# Reading a nanobody interface on a NIPSNAP domain protein

We begin on the surface that our binder covers: a patch of helices, strands and a loop rich in glycine and proline. It belongs to our target, a NIPSNAP domain-containing protein from Actinomycetes. The binder is a nanobody of 123 residues.

Here is the target: MLAELRTYTLTADGREPMLRQFEEVSRPIFADIGIVVHGPWLRSLKKGEVFVYVAEFDSPDDRDAKWAAFREHPDWVQAQAREAASGSPGPIAAMETVELSR

And here is the starting nanobody: QVQLVESGGGLVQPGGSLRLSCAASGFTFSDFLMTWVRQAPGKGPEWIATIFLDGSADYDDSTKGRFTISRDNAKNTLYLQMTSLKPEDTALYYCAKLGNFAQDPKDIDFGYRGPGTQVTVSS

Co-folded model of the target and the binder:
């Protein structure tokens, strides 16, 4: 078993759009694909808000396969196309993924 | 209308260096994460690097230490400085505008990228 700690530094107005996308788009896809997710949590820092969740996988191969499925998921592709058409900047200023293992 | 145009590719010997540029227009460049991706013939797209709004960056392990992504927000231009080039780096290199809902800096597609610039590393 391995996990990924996923950390997103948000833009000044990014909290609500990030939470909405996560709960309305990402979480249903995680459930459909079978990605176990913990969180999300928000942390306020001097530099801005940080959005955090943890994703669990059975193995590195399982992780790679499930992230590939996520990127190709029709609902994800549609959501990204809507964002691109809007021309609006999104909520994410930076991101970091850290692999965790037992 | 979003437009990305890459340049700076060419033929180079192993160990050589190149600097790629990506000229952006049709969107507020400084508001978006930007990415370099490459694609060799017969292979899928391969993520190289993403630069974040604060100027920090993340890199694929295979190019870390050899390639540097940077941006000039005043010129609406993204750069990739490549050094210590290898035959395995031969590919079409293109820049992409990340939708800022990307879950991973390696998310390389949301339907907007440039046509690319060819880099060929051959002895």
């Amino acid at each position: 078993m391995l996990a990924e700690l996923r950390t997103y530094t948000l833009t000044a107005d990014g909290r609500e759009p990030m939470l909405r996308q996560f709960e309305e788009v990402s979480r249903p896809i995680f459930a459909d694909i079978g990605i176990v997710v913990h969180g999300p949590w928000l942390r306020s820092l001097k530099k801005g808000e940080v959005f955090v969740y943890v994703a669990e996988f059975d193995s590195p191969d399982d992780r790679d396969a499930k992230w590939a499925a996520f990127r190709e998921h029709p609902d994800w592709v549609q959501a990204q196309a809507r964002e691109a058409a809007s021309g609006s900047p999104g909520p994410i200023a930076a991101m970091e993924t850290v692999e965790l293992s037992r | 209308q979003v437009q990305l145009v890459e340049s700076g590719g060419g033929l180079v010997q192993p160990g050589g260096s190149l600097r790629l540029s990506c000229a952006a227009s049709g969107f507020t460049f400084s508001d978006f994460l930007m990415t370099w991706v490459r694609q060799a013939p017969g292979k899928g797209p391969e993520w190289i690097a993403t630069i974040f709004l604060d100027g920090s960056a993340d890199y694929d392990d295979s190019t870390k230490g050899r390639f540097t992504i940077s941006r000039d927000n005043a010129k609406n231009t993204l750069y990739l400085q490549m050094t210590s080039l290898k035959p395995e780096d031969t590919a079409l290199y293109y820049c992409a505008k990340l939708g800022n809902f990307a879950q991973d800096p390696k998310d390389i597609d949301f339907g907007y990228r440039g046509p690319g610039t060819q880099v060929t590393v051959s002895s």

Every structure and binding outcome here is a computational prediction, and none has been measured. Numbering runs sequentially along each chain, without an antibody scheme.

At the start, the nanobody's CDR1 rests on the target loop around Pro89, CDR2 meets the target strand from Ala93 to Met95, and CDR3 reaches toward target Arg6, Tyr8 and the helices. Each step modifies the best design so far, which we call the parent sequence.

## Leucine 53 to asparagine and asparagine 100 to proline

Our first entry pairs leucine 53 to asparagine with asparagine 100 to proline. Predicted verdict: a severely impaired binder. In the parent sequence, CDR2's Leu53 lies against target Ala93, their backbones hydrogen-bonded, while CDR3's Asn100 touches target Gly90. The variant cannot be placed reliably, and we cannot apportion the blame.

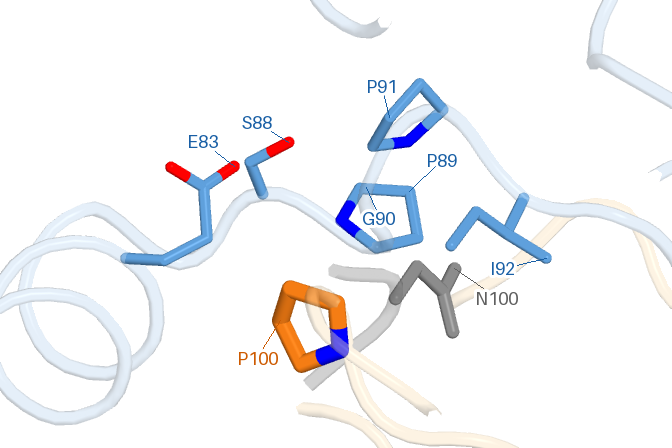
Asparagine 100 to proline, with the old side chain gray, the new one orange, and target Glu83 and Ser88 through Ile92 blue. Dashes in these pictures mark polar contacts in a single prediction; the text follows the consensus of the predictions, so the two can differ.

## Leucine 53 to isoleucine

The bottom line on leucine 53 to isoleucine: far poorer predicted binding. Again, no dependable pose emerges. Isoleucine branches closer to the backbone, which may disturb the pairing with target Ala93.

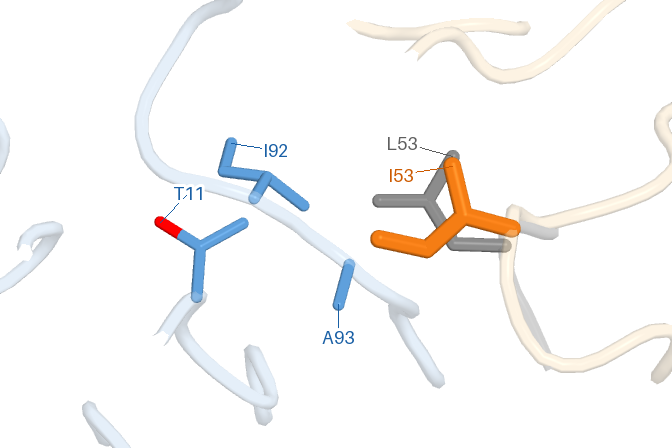
Leucine 53 to isoleucine, overlaid on the parent's pose beside target Thr11, Ile92 and Ala93.

## Leucine 33 to tryptophan and asparagine 100 to methionine

Placed in the parent sequence, leucine 33 to tryptophan and asparagine 100 to methionine shift predicted binding unfavorably. CDR1's Leu33 normally nestles against target Ile92 and Ala93. Tryptophan might crowd that spot, and methionine lacks asparagine's polar amide, but the pose is too uncertain to tell.

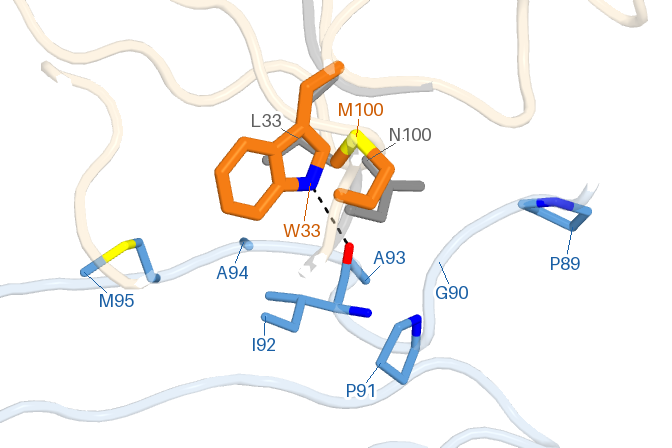
Leucine 33 to tryptophan and asparagine 100 to methionine, along target Pro89 through Met95.

## Aspartate 31 to tyrosine

According to the structural model, aspartate 31 to tyrosine decreases binding. Either residue touches target Pro89 from CDR1, but binder Phe32 now loses that proline, and binder Asp107 loses its salt bridge to target Arg71. The bulky ring may unsettle the fit.

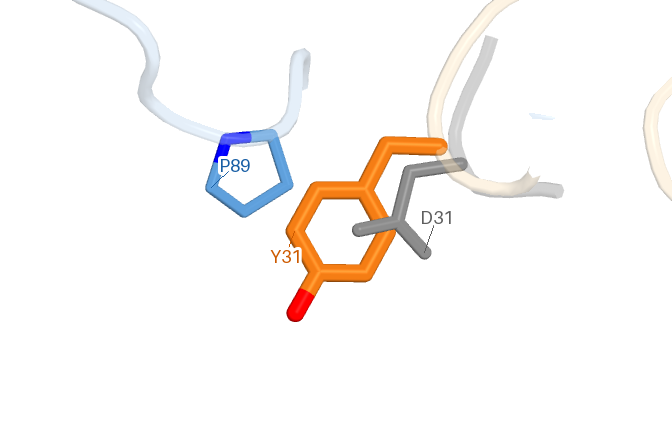
Aspartate 31 to tyrosine, beside target Pro89.

## Aspartate 104 to tyrosine

Next comes aspartate 104 to tyrosine. Predicted verdict: an equivalent binder. This CDR3 position trades a salt bridge with target Arg6 for packing against target Trp67, apparently an even exchange. We keep the starting sequence.

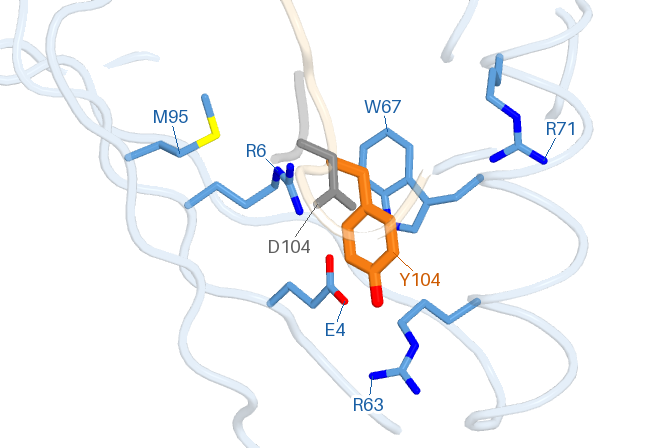
Aspartate 104 to tyrosine, among target residues including Arg6, Trp67 and Arg71.

## Glycine 99 to proline and alanine 102 to proline

The bottom line on glycine 99 to proline with alanine 102 to proline: improved predicted binding. Both CDR3 positions go from grazing the target to packing against it, Pro99 on target Gln80 and Pro102 on target Met95. Some contacts disappear, including a hydrogen bond from binder Gln103 to target Tyr8. Proline restricts the backbone and may hold the loop in a useful shape, though this step cannot divide the credit. Both substitutions go forward.

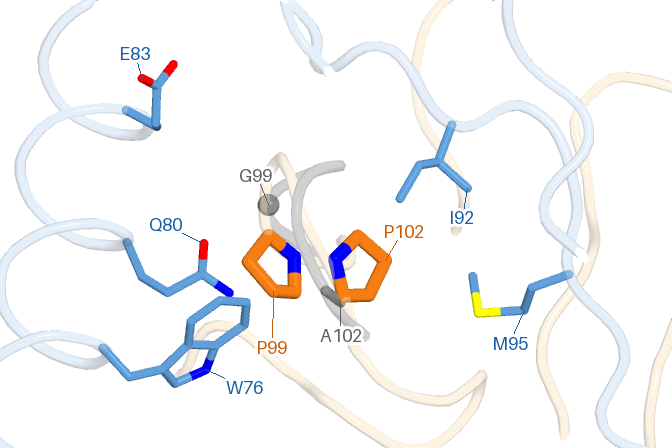
Glycine 99 to proline and alanine 102 to proline, near target Trp76, Gln80 and Met95.

## Aspartate 31 to glycine

Aspartate 31 to glycine, placed in the parent sequence, shifts predicted binding favorably. Glycine only brushes target Pro89, but binder Thr28 now meets that proline, and binder Phe32 reaches target Gly87. Together with the tyrosine result, this suggests that less bulk lets CDR1 settle against the target loop. We keep the glycine.

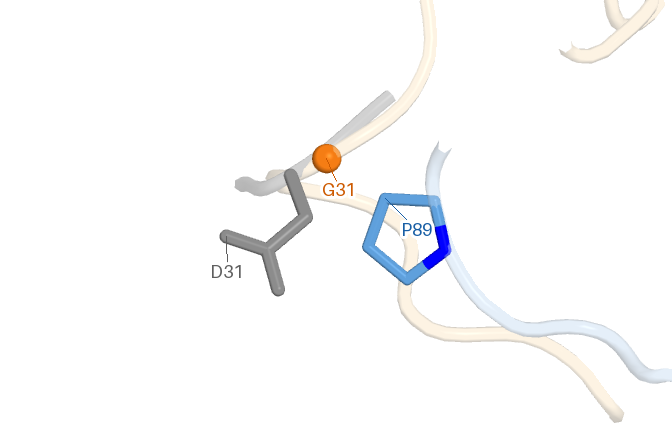
Aspartate 31 to glycine, beside target Pro89.

## Glutamine 103 to proline

According to the model, glutamine 103 to proline sharply decreases binding. In CDR3, glutamine hydrogen-bonds to target Tyr53 through its side chain, and to target Arg6 and Tyr8 through its backbone. Proline still lies against target Trp67 and Phe70 and adds Trp76, but retains only the bond to Arg6. It has no hydrogen-bond donor, and extra packing apparently cannot compensate.

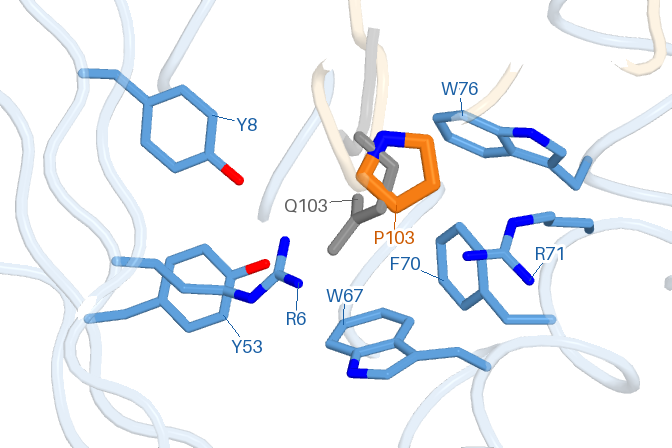
Glutamine 103 to proline, amid target Arg6, Tyr8, Tyr53, Trp67, Phe70 and Trp76.

## Proline 102 to valine

Our next entry is proline 102 to valine. Predicted verdict: an impaired binder. Valine preserves the contact with target Met95, but neighboring binder Phe101 loses its packing on target Met18 and its backbone hydrogen bond to target Gln80. We can infer that the proline helps shape the loop around it.

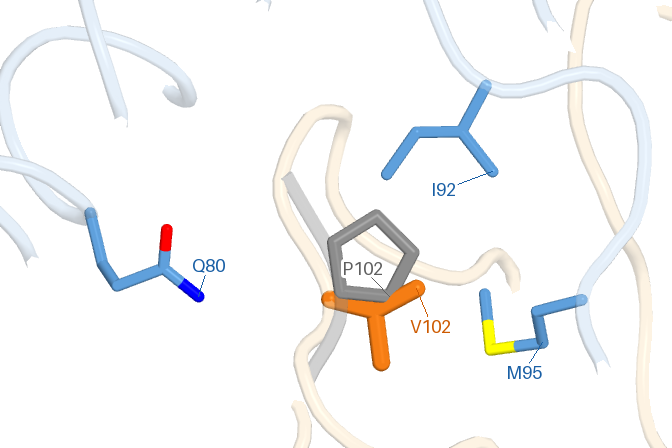
Proline 102 to valine, near target Gln80, Ile92 and Met95.

## Phenylalanine 52 to glutamate

The bottom line on phenylalanine 52 to glutamate: much poorer predicted binding. The CDR2 ring covers target Ala94 and Met95, whereas the variant has no trustworthy pose. A charged carboxylate is probably a poor match for that nonpolar patch.

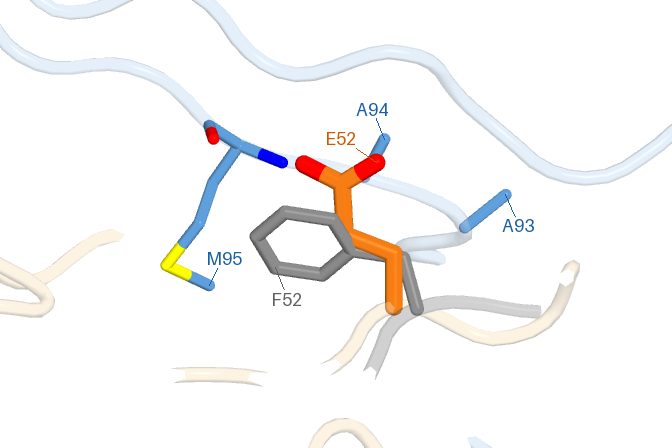
Phenylalanine 52 to glutamate, by target Ala93, Ala94 and Met95.

## Asparagine 100 to tyrosine

Introducing asparagine 100 to tyrosine shifts predicted binding unfavorably. In the current parent sequence, asparagine hydrogen-bonds to target Glu83 and to the target backbone at Glu83 and Ser88. Tyrosine spreads over target Glu83 and Pro89 through Pro91 without those bonds. A compact polar group seems to suit this site better than a broad ring.

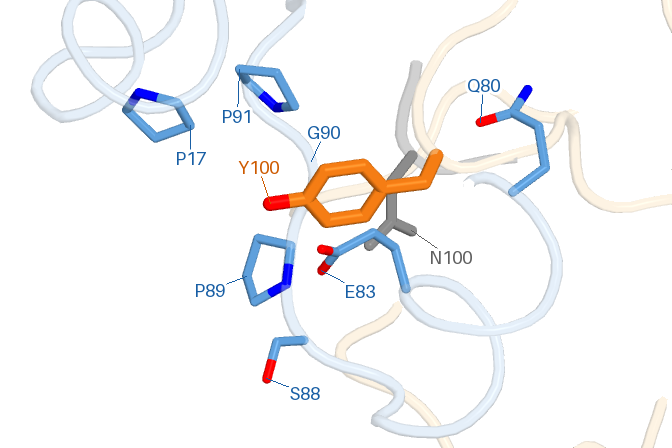
Asparagine 100 to tyrosine, with target Glu83 and Ser88 through Pro91.

## Tyrosine 112 to valine

In the structural model, tyrosine 112 to valine leaves binding essentially unaffected. This CDR3 position gives up its contact with target Ala84, and binder Thr28 loses target Pro89. Neither contact appears decisive at this stage, and the tyrosine stays.

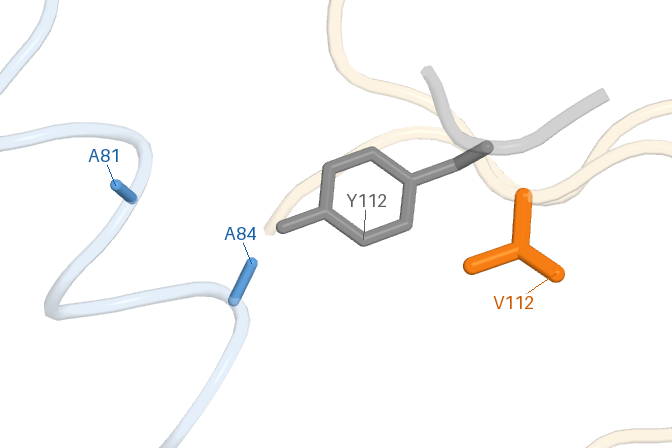
Tyrosine 112 to valine, near target Ala81 and Ala84.

## Phenylalanine 52 to isoleucine

Now consider phenylalanine 52 to isoleucine. Predicted verdict: a greatly impaired binder. Isoleucine reaches target Ala94 but misses Met95, and binder Gln103 loses its hydrogen bond to target Tyr53. Being hydrophobic seems insufficient here without the ring's reach and flat face.

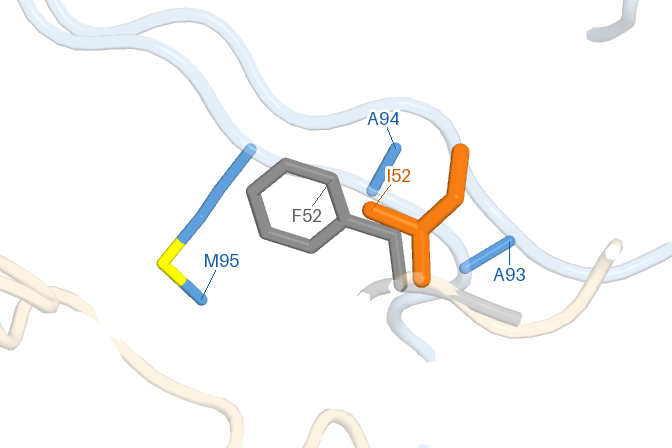
Phenylalanine 52 to isoleucine, by target Ala93, Ala94 and Met95.

## Phenylalanine 52 to isoleucine and glutamine 103 to valine

The bottom line on phenylalanine 52 to isoleucine with glutamine 103 to valine: far poorer predicted binding. Ile52 again misses target Met95, while Val103 loses glutamine's hydrogen bonds and aromatic neighbors. The nanobody shifts, bringing CDR1 onto target Gly90. Since the isoleucine alone is already very costly, we cannot isolate the valine's effect.

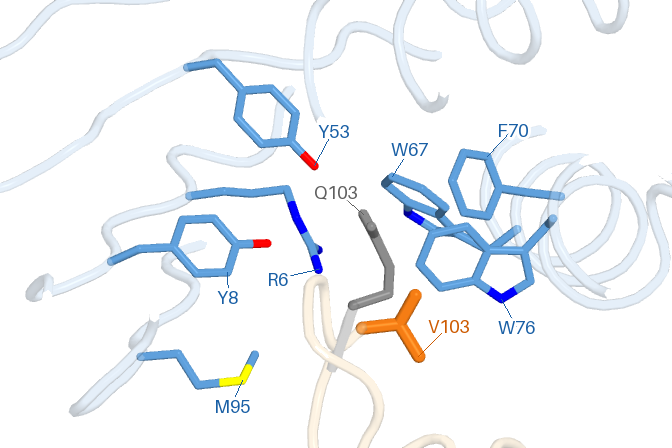
Glutamine 103 to valine, among target residues including Arg6, Tyr8, Tyr53 and Met95.

## Phenylalanine 27 to tyrosine and proline 105 to valine

Placed in the parent sequence, phenylalanine 27 to tyrosine and proline 105 to valine leave predicted binding about where it was. In CDR1, Tyr27 makes fuller contact with target Gly87; in CDR3, Val105 preserves the contact with target Met95. Small gains and losses elsewhere may cancel. Neither substitution is kept.

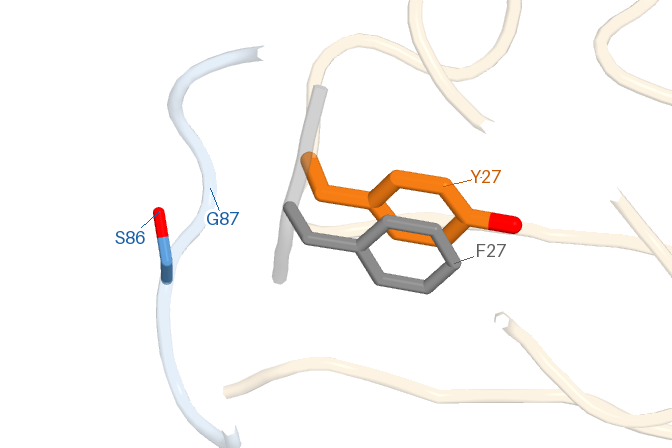
Phenylalanine 27 to tyrosine, beside target Ser86 and Gly87.

## Phenylalanine 52 to tyrosine

According to the model, phenylalanine 52 to tyrosine leaves binding about the same. The ring still covers target Ala94 and Met95, and its hydroxyl bonds to the Met95 backbone, while binder Phe101 loses its bond to target Gln80. The aromatic ring is probably what matters. Phenylalanine stays.

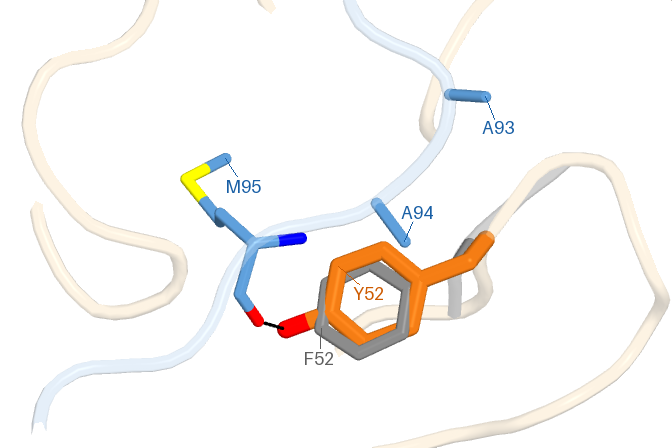
Phenylalanine 52 to tyrosine, by target Ala93, Ala94 and Met95.

## Glycine 111 to alanine

We turn to glycine 111 to alanine. Predicted verdict: an improved binder. Neither residue makes lasting contact with the target. Elsewhere, binder Asn100 gains a hydrogen bond to the backbone of target Gly90, and binder Pro99 leaves target Gln80. Alanine may act indirectly by restraining CDR3, and it joins the parent sequence.

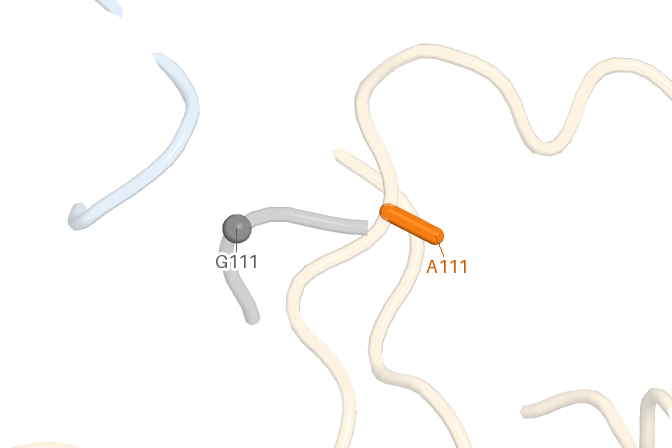
Glycine 111 to alanine, with the old binder overlaid on the new pose and no target residue near enough to draw.

## Phenylalanine 27 to aspartate

The bottom line on phenylalanine 27 to aspartate: improved predicted binding. Position 27 lets go of target Gly87, as do binder Thr28 and Phe32. Meanwhile, binder Leu33 meets target Ala93, the backbone of binder Pro102 hydrogen-bonds to target Tyr8, and binder Tyr112 bonds to the backbone of target Ala84. Aspartate has no steady target partner, so the gain may come from a subtle reseating. We carry it forward.

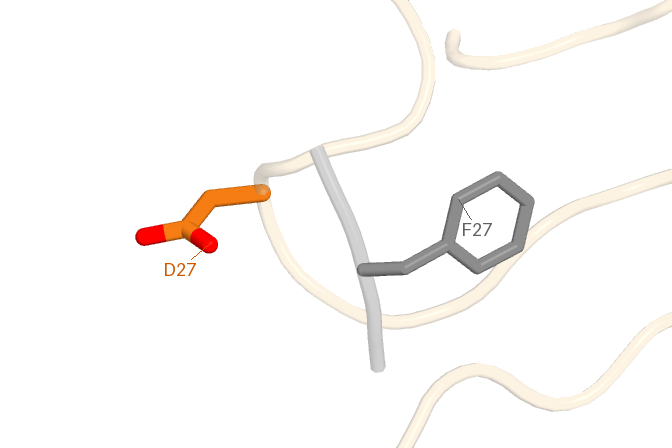
Phenylalanine 27 to aspartate, with the old binder overlaid on the new pose and no target residue within drawing range.

## Proline 102 to isoleucine

Proline 102 to isoleucine, placed in the parent sequence, shifts predicted binding very unfavorably. Isoleucine keeps the contacts with target Tyr8 and Met95, but binder Leu33 slips from target Ala93 to Ile92, and binder Tyr112 loses its bond to target Ala84. Other contacts appear, so these changes hardly explain so large a drop. As with valine, the missing proline ring may be responsible.

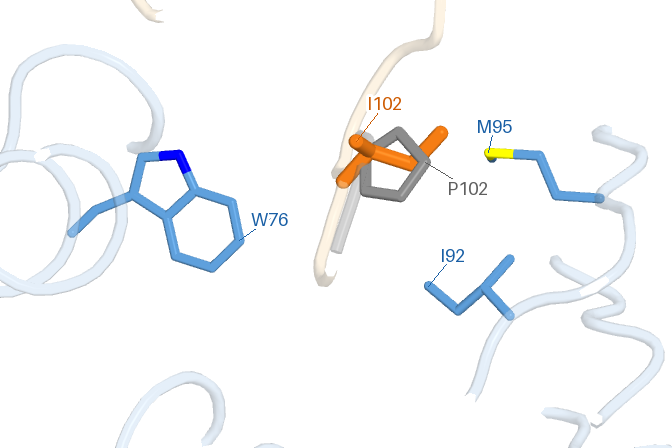
Proline 102 to isoleucine, near target Trp76, Ile92 and Met95.

## What this target wants from a binder

The best design combines phenylalanine 27 to aspartate, aspartate 31 to glycine, glycine 99 to proline, alanine 102 to proline and glycine 111 to alanine. Its predicted binding is far better than the starting nanobody's, and its interface is modelled with confidence.

Here is its sequence: QVQLVESGGGLVQPGGSLRLSCAASGDTFSGFLMTWVRQAPGKGPEWIATIFLDGSADYDDSTKGRFTISRDNAKNTLYLQMTSLKPEDTALYYCAKLPNFPQDPKDIDFAYRGPGTQVTVSS

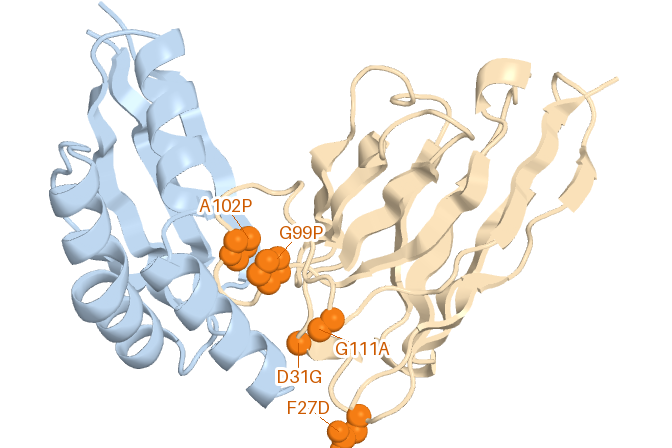
The whole final complex, with the target pale blue, the binder pale orange and side chains that differ from the start as orange spheres.

The predictions favor an interface carried by CDR2 and CDR3. In CDR2, they favor an aromatic ring at 52 over target Ala94 and Met95, and leucine at 53, its backbone paired with target Ala93. In CDR3, they favor asparagine at 100 for hydrogen bonds to target Glu83 and the nearby loop, proline at 102 against target Met95, and glutamine at 103 beside target Arg6, Trp67 and Phe70.

Around that core, they favor binder residues that probably help it settle: glycine at 31, aspartate at 27 and alanine at 111. They argue against tyrosine at 31 or 100, losing the ring at 52, isoleucine at 53, valine or isoleucine at 102, and proline at 103. On this surface, predicted binding seems to depend more on loop shape and well-placed hydrogen bonds than on added bulk.